Client: The target is a DUF3592 domain-containing protein from Hymenobacteraceae.

Target sequence: MKKRYLFKIAGIEFTTYRLIMTVFFSAVTIWGVKNYLYKEKAFEDSGETTGTVTYLQNSKGVRVSLYPYIRYEYQVYGQKFKGSQKSEEELNPKIGDCIKITYSITDPNVSKINFSAGIVKCE

Starting binder: SLKKYLKIQIKFKYYYFLILSGKAKDEKILREAYKSLMKIRKKYGPEDDVIEFQANFLLSELDEIAEENGLEEVIKEVIKEQ

The two are predicted to dock like this:
């Protein structure tokens, strides 16, 4: 069976497999850029509320970080929303602790933890 | 910022090109790529799941290249430096 590649650019033989992986990696990049831009725009009009930690999971990343994932709930105008974020800082919350949440007014599903506020009093 | 986000994406494409072209078999190139990708993942991965995924994907490809070329010790050294 002949070795088959579809075309060759800069010394790279693009097999079907390499083409699929390249398209996939490019699609992930495009999706990431669109997601970044959406979140940046969503946070232009933001509010703040107090959320509650509902779950903590240690991240068992393949390589380096063991910071926990923090899952939290919050309310905006009586509606419940949920978020999940891997902690960069040594905020060591427990289930039931309250934390400050910054949320997008235009899309309250978009949120982030205000780590600088630390653990706060529940409201 | 968007400018910094795009620079990260350009770096990811550069490392992917090094992998496809076979240049990541070189110890110096492998070490620099692995170190840079780990730094990007550590700094930006907690806030951006897409960046974390992209960095992990490229690091996994470099792990395979290192195994195929007897460079596992280089990776161990880079990990210990973090």
């Amino acid at each position: 069976m002949k070795k088959r590649y579809l075309f060759k650019i800069a010394g790279i033989e693009f097999t079907t497999y390499r083409l699929i992986m390249t398209v996939f990696f490019s699609a992930v990049t495009i999706w990431g850029v669109k997601n970044y831009l959406y979140k940046e725009k969503a946070f232009e009009d933001s509010g703040e509320t107090t959320g509650t930690v509902t779950y903590l999971q240690n991240s068992k990343g393949v390589r380096v970080s063991l910071y926990p994932y923090i899952r939290y709930e919050y309310q905006v105008y009586g509606q419940k929303f949920k978020g999940s974020q891997k902690s960069e800082e040594e905020l060591n919350p427990k289930i039931g602790d309250c934390i400050k949440i910054t949320y997008s007014i235009t899309d309250p599903n978009v949120s982030k933890i205000n780590f600088s506020a630390g653990i706060v009093k529940c409201e | 910022s968007l400018k910094k986000y795009l620079k990260i994406q350009i770096k990811f494409k550069y490392y992917y090109f090094l992998i496809l072209s076979g240049k990541a078999k070189d110890e110096k190139i492998l070490r620099e790529a692995y170190k840079s990708l780990m730094k990007i993942r550590k700094k930006y991965g907690p806030e951006d799941d897409v960046i974390e995924f992209q960095a992990n994907f490229l690091l996994s490809e470099l792990d395979e290249i290192a195994e195929e070329n007897g460079l596992e010790e280089v990776i161990k050294e880079v990990i210990k430096e973090q």

Consultant: All the structures and outcomes here come from computation, not from measurement.

Client: What happens if the binder takes Tyr5 to Phe, Leu6 to Phe, Arg41 to Gln and Val50 to Asn together?

Consultant: The mutant scores level with the starting design, which remains the reference. Phe5 still lies against the target's Gly32, Val33 and Tyr36, but has no hydroxyl to bond with the Gly32 backbone. Phe6 rests on target Val33, Asn50 bonds to the backbone of target Val28, and Gln41 gives up target Val64. Gains and losses may cancel.

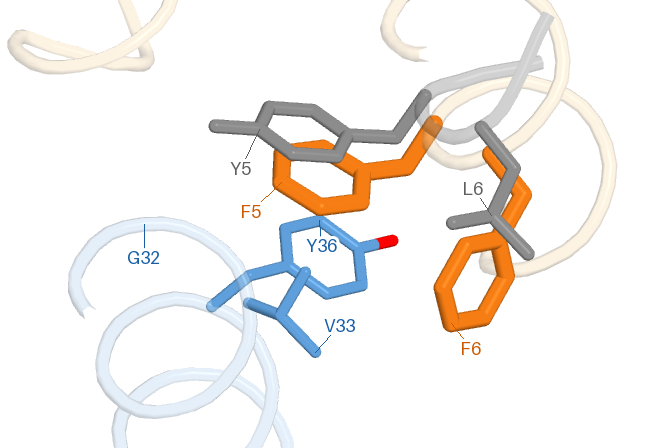
Tyr5 to Phe and Leu6 to Phe beside target Gly32, Val33 and Tyr36, with old side chains gray, new ones orange and target residues blue. Throughout, dashed lines are the polar contacts of just the one model drawn; a bond that most other predictions lack is treated as absent in the text.

Client: And Tyr5 to Ser alone, in the first helix?

Consultant: Predicted binding is far weaker, and the model finds no convincing placement for the binder. Serine keeps a hydroxyl but cannot cover the target helix at Gly32, Val33 and Tyr36, which suggests that the ring's hydrophobic bulk matters.

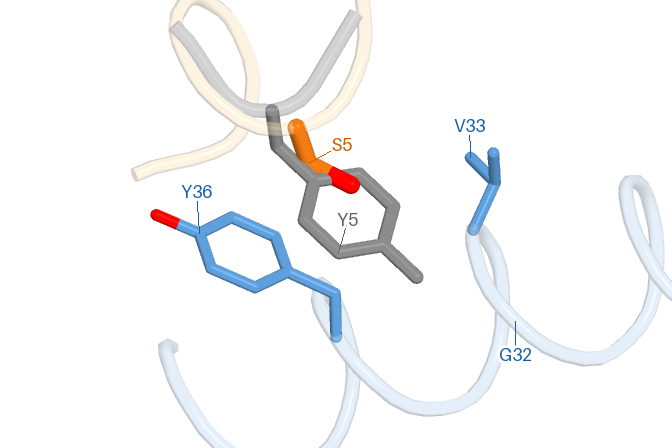
Tyr5 to Ser, laid onto the earlier design's pose, with target Gly32, Val33 and Tyr36.

Client: How about Tyr16 to His, further along that helix?

Consultant: It scores about the same, so the reference stands. Histidine loses tyrosine's hydrogen bonds to target Thr22 but still sits against Thr22 and Phe25. A ring on this surface may be enough.

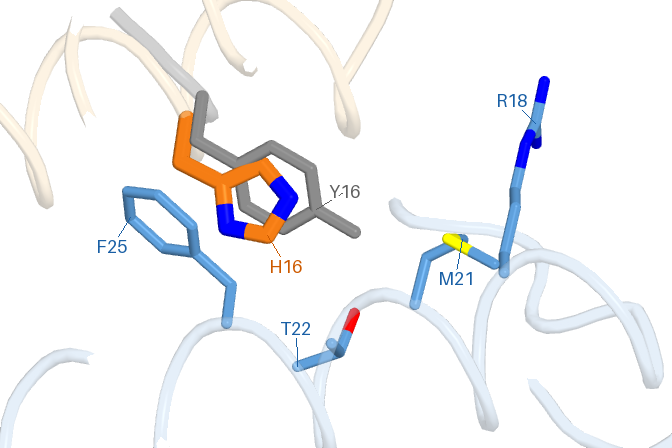
Tyr16 to His near target Arg18, Met21, Thr22 and Phe25.

Client: What does Ser60 to Asp do in the third helix?

Consultant: It is predicted to improve binding, and this mutant becomes the reference. Serine has no lasting contact with the target, whereas aspartate forms a salt bridge with Arg63 on a target loop. The binder's Asp63 already pairs with that arginine in the starting design, so added negative charge probably suits the spot.

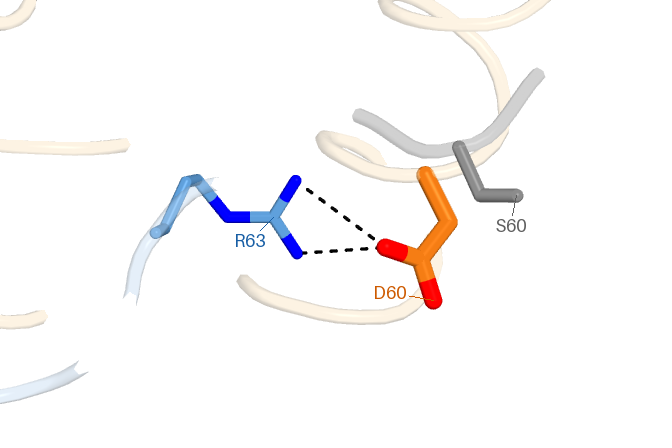
Ser60 to Asp with target Arg63.

Client: Suppose that helix takes Asp49 to Gln, Glu52 to Arg, Leu58 to Lys and Glu61 to Asp.

Consultant: The mutant is much less likely to bind, by the model, and has no reliable pose. In the reference, Glu52 pairs with target Lys86 and bonds to Tyr69, while Leu58 touches target Phe25. Arginine could repel that lysine, and Lys58 would put charge against a hydrophobic ring. Either may hurt, but the mutations cannot be separated.

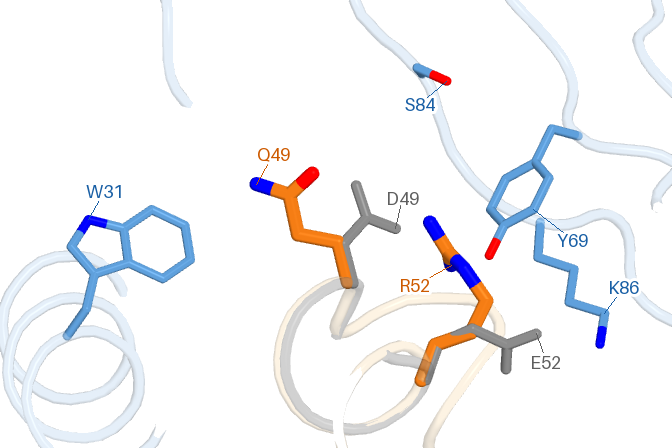
Glu52 to Arg and Asp49 to Gln, laid onto the earlier design's pose, with target Trp31, Tyr69, Ser84 and Lys86.

Client: What about Phe17 to Val?

Consultant: Predicted binding is essentially unchanged, and Phe17 stays. The ring leans on Ile12 in a target strand, which the smaller valine only grazes. That contact seems to contribute little.

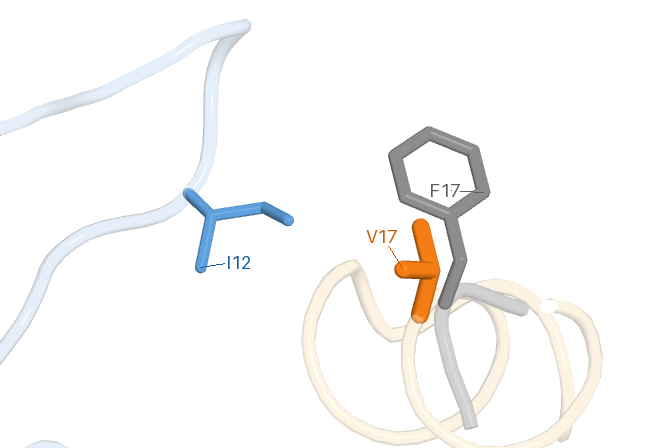
Phe17 to Val beside target Ile12.

Client: And Ser1 to Val, at the binder's tip?

Consultant: It underperforms the reference in silico. Both residues make the same backbone hydrogen bond to target Tyr36, so the contacts do not explain the drop.

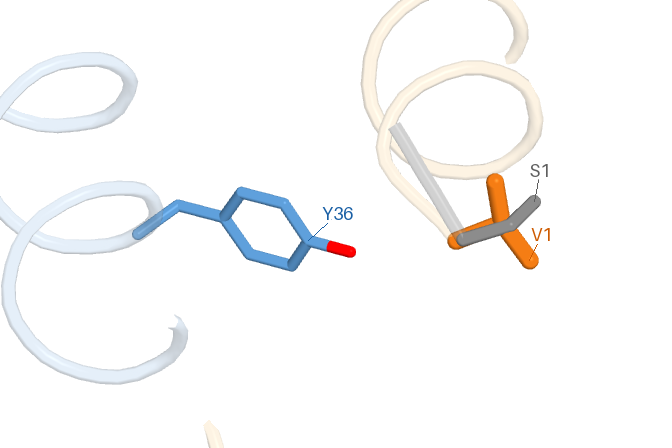
Ser1 to Val beside target Tyr36.

Client: How does Glu61 to Gln fare?

Consultant: It scores on a par with the reference and is not kept. Glutamate only brushes the target's Tyr17, and glutamine has no stable partner, so removing the charge apparently costs little.

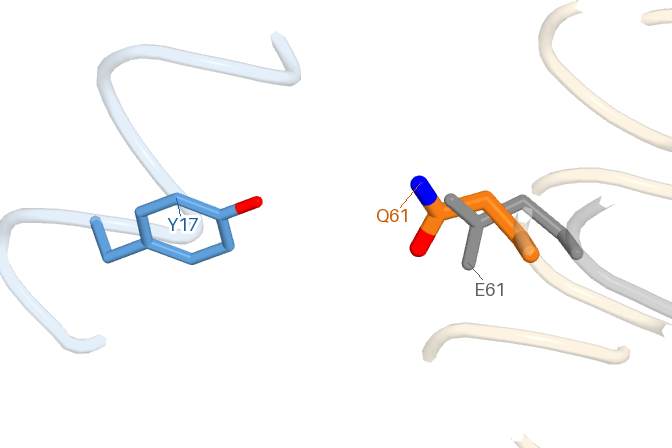
Glu61 to Gln near target Tyr17.

Client: What comes of Leu2 to Tyr, Tyr5 to Phe, Leu20 to Trp and Val50 to Leu?

Consultant: Together they are predicted to impair binding severely, leaving no trustworthy pose. In the reference, Leu2 meets target Tyr36, Leu20 fits against target Ile12, Phe14 and Arg18, and Val50 against target Trp31 and Gly32. Enlarging all three may crowd the interface. Phe5 is tolerated in an earlier combination, making it a less obvious suspect.

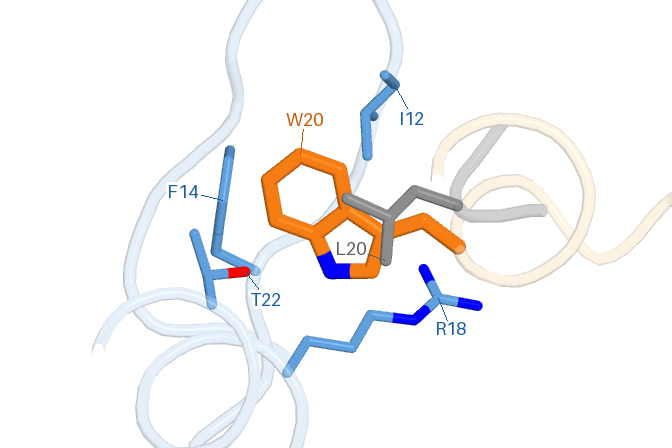
Leu20 to Trp with target Ile12, Phe14, Arg18 and Thr22.

Client: What if the only mutation is Tyr5 to Ile?

Consultant: The model sees no real difference, and tyrosine stays. Isoleucine loses the bond and the packing at target Gly32 but still covers Val33 and Tyr36, while the binder's Gln9 gains a hydrogen bond to target Thr29. Set beside serine, this suggests that position 5 needs a sizeable hydrophobic group, not necessarily an aromatic one.

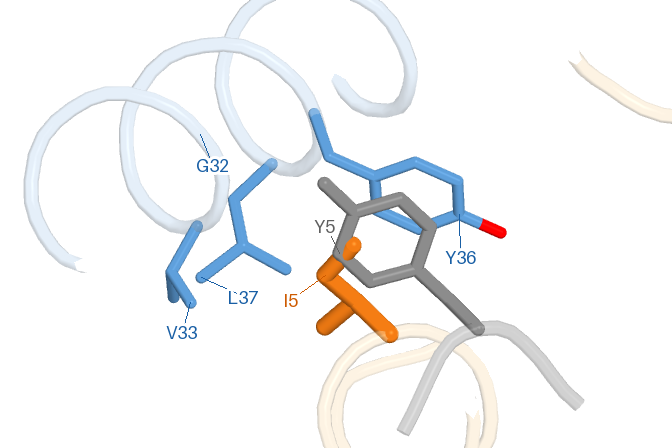
Tyr5 to Ile with target Gly32, Val33, Tyr36 and Leu37.

Client: And Asn56 to Asp, in the third helix?

Consultant: It scores much like the reference, which is retained. Either side chain just skims target Arg63, and aspartate forms no salt bridge. An acid near that arginine seems to help only if placed to pair with it.

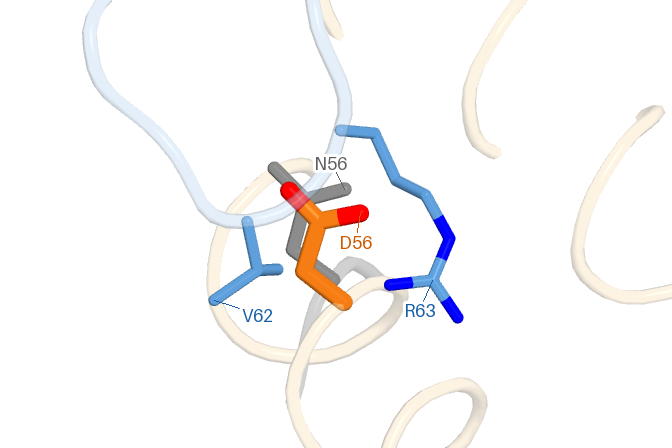
Asn56 to Asp near target Val62 and Arg63.

Client: What is the result of Ser1 to Phe?

Consultant: The mutant scores far below the reference. The backbone bond to target Tyr36 persists, so again the contacts offer no explanation. With valine also unfavorable, this end may prefer a small polar residue to a hydrophobic one.

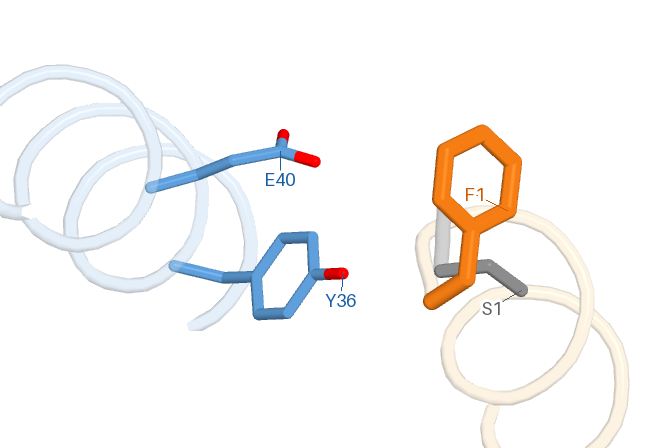
Ser1 to Phe near target Tyr36 and Glu40.

Client: How about Pro46 to Tyr, in the second helix?

Consultant: Predicted binding holds roughly steady, so proline stays. Pro46 makes a backbone bond to target Gln85 and rests on Lys86 and Glu88. Tyrosine keeps only Glu88 but reaches target Phe115, in what looks like an even trade.

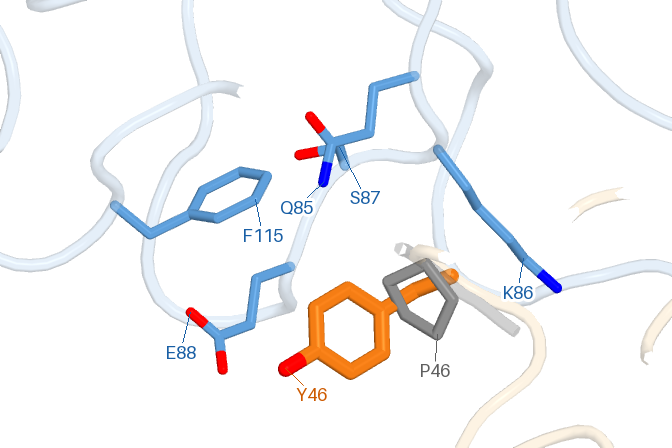
Pro46 to Tyr with target Gln85, Lys86, Ser87, Glu88 and Phe115.

Client: What does Lys13 to Trp do in the first helix?

Consultant: This mutant outperforms the reference in silico and takes its place. Lysine lies on target Phe25 and Thr29 and bonds to the latter. Tryptophan keeps a hydrogen bond to Thr29 and spreads across Thr22, Phe25 and Ser26. Its broad ring probably suits this uncharged face of the target helix better than a flexible, charged chain.

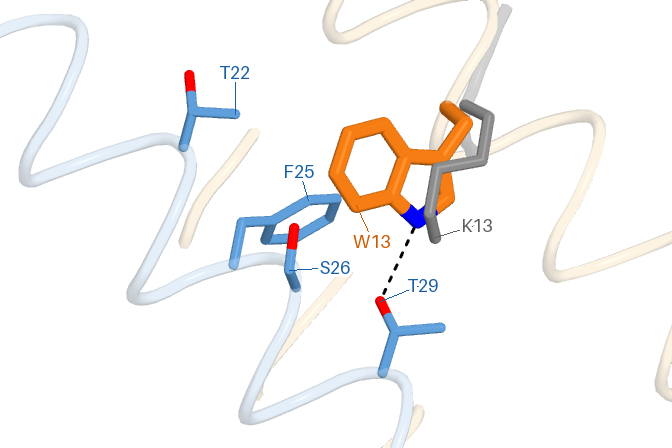
Lys13 to Trp with target Thr22, Phe25, Ser26 and Thr29.

Client: And Tyr5 to Gly, Glu52 to Ser, Leu59 to Ile and Asp60 to Glu together?

Consultant: Predicted binding is much weaker. The binder shifts, and none of the new residues holds a contact with the target. Gone are Tyr5's packing on the target helix, Glu52's salt bridge to target Lys86, and the hold of Leu59 and Asp60 on target Arg63. The earlier serine mutant makes Gly5 a plausible cause, though the others may contribute.

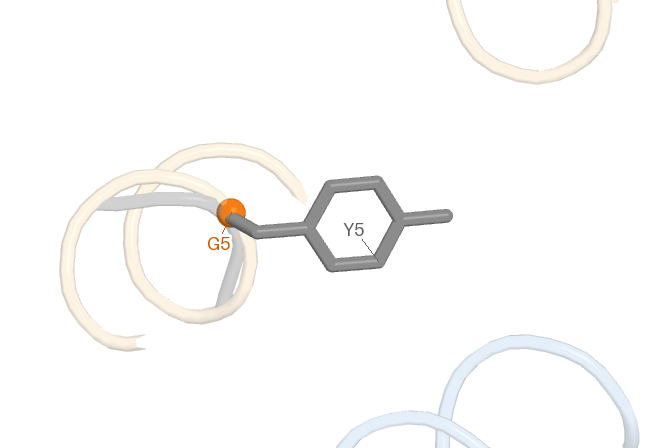
Tyr5 to Gly, with the old binder laid onto the new pose and no target residue close enough to draw.

Client: What about Phe17 to Tyr?

Consultant: It scores neither clearly above nor below the reference, so Phe17 remains. Tyrosine settles on target Ile12, which phenylalanine only grazes in the current reference. As with valine, the amount of contact here seems to matter little.

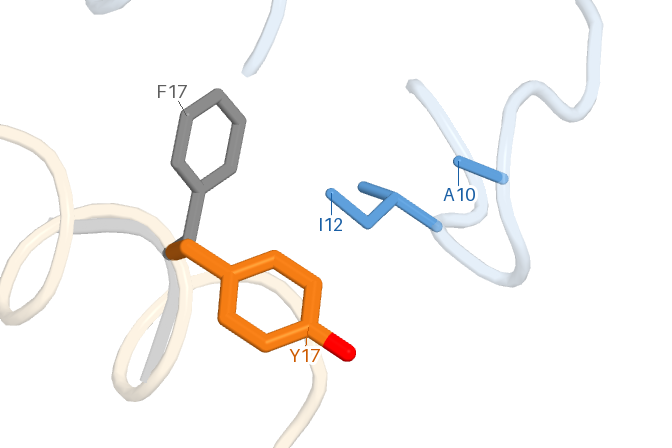
Phe17 to Tyr near target Ala10 and Ile12.

Client: What happens with Phe12 to Leu, Arg41 to Ala, Glu52 to Asp and Glu61 to Lys?

Consultant: The mutant is more likely to bind, by the model, and all four mutations enter the reference. Asp52 keeps the salt bridge to target Lys86 while also nestling against it and Tyr69, to which it hydrogen bonds. Ala41 gives up a bond to the backbone of target Arg63, but removes a positive charge close to Arg63 and Lys86. Lys61 trades contact with target Met21 for a bond to target Tyr17, and Leu12 largely withdraws from target Phe25. Less repulsion and a snugger acid may explain the gain, but no mutation can be credited alone.

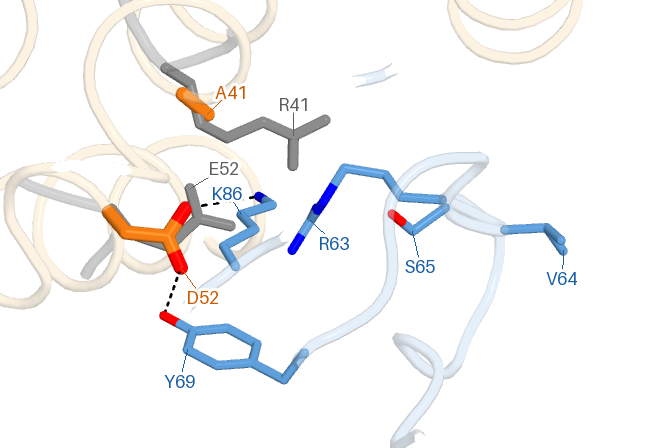
Glu52 to Asp and Arg41 to Ala with target Arg63, Val64, Ser65, Tyr69 and Lys86.

Client: And Tyr5 to Trp, Leu20 to Tyr, Asp49 to Val and Asp60 to Gly?

Consultant: This combination scores below the reference. Trp5 covers the same patch but loses the bonds to the backbone of target Gly32 and Val33. Tyr20 leaves target Ile12 and Phe14, lying on Arg18 and Met21, while Val49 makes only glancing contacts. Gly60 forfeits the salt bridge to target Arg63, a likely cost given the earlier gain from aspartate, though its share is uncertain.

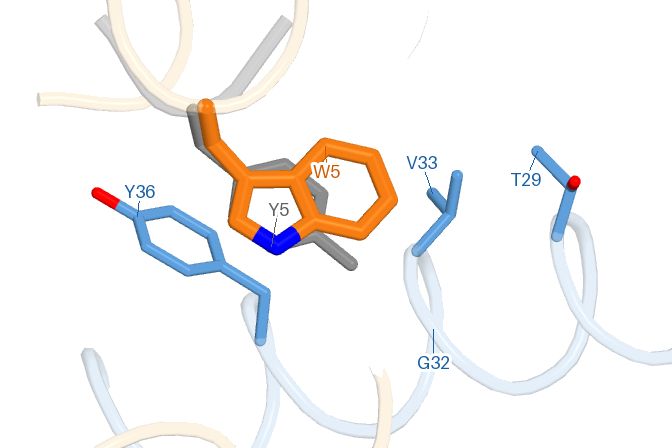
Tyr5 to Trp with target Thr29, Gly32, Val33 and Tyr36.

Client: How does Asp52 to Ala fare?

Consultant: It is predicted to impair binding, so aspartate stays. Alanine loses the salt bridge to target Lys86, the bond to Tyr69 and the packing on both. Since this mutation comes alone, it supports a real role for the acid in the modelled interface.

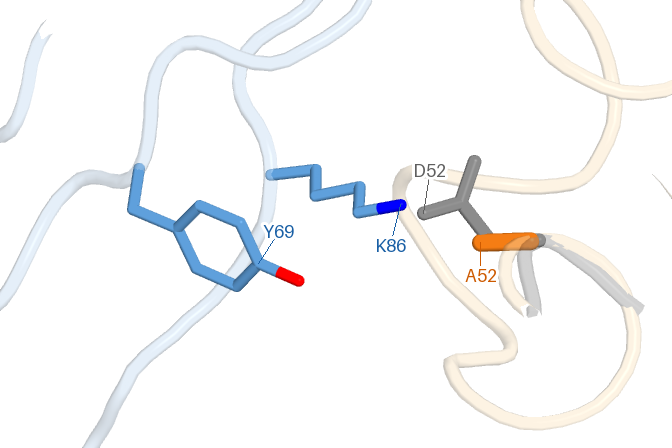
Asp52 to Ala with target Tyr69 and Lys86.

Client: Which design is best overall?

Consultant: The one carrying Phe12 to Leu, Lys13 to Trp, Arg41 to Ala, Glu52 to Asp, Ser60 to Asp and Glu61 to Lys. Its predicted binding is far stronger than the starting design's, and the model is confident of its interface.

Final sequence: SLKKYLKIQIKLWYYYFLILSGKAKDEKILREAYKSLMKIAKKYGPEDDVIDFQANFLLDKLDEIAEENGLEEVIKEVIKEQ

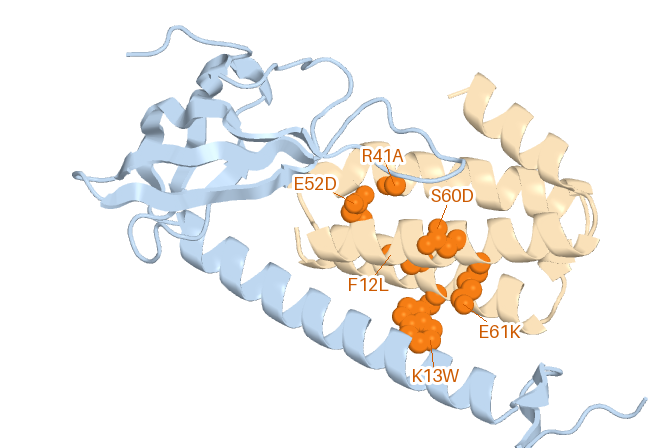
The whole final complex, with the target pale blue, the binder pale orange and side chains that differ from the start as orange spheres.

Client: So what does this target want from a binder?

Consultant: The predictions favor hydrophobic cover along the target helix, with acids for the basic residues beside it. Binder position 5 needs a sizeable hydrophobic side chain, such as tyrosine or isoleucine, against target Val33 and Tyr36. Position 13 does better with tryptophan over target Phe25, and position 16 accepts tyrosine or histidine. The binder's Phe53, Phe57 and Leu58 complete the modelled packing around target Phe24, Phe25 and Val28, though none is mutated alone. Aspartate is favored at binder position 52, facing target Lys86 and Tyr69, and at 60, facing target Arg63. Binder positions 17, 46, 56 and 61 tolerate the substitutions tried.

The predictions argue against a tiny residue at binder position 5, a hydrophobic one at position 1, and losing either of those acids. Less certainly, since the evidence comes from combined mutations, they discourage positive charge near target Arg63 and Lys86, charge against target Phe25, and bulky rings at binder position 20.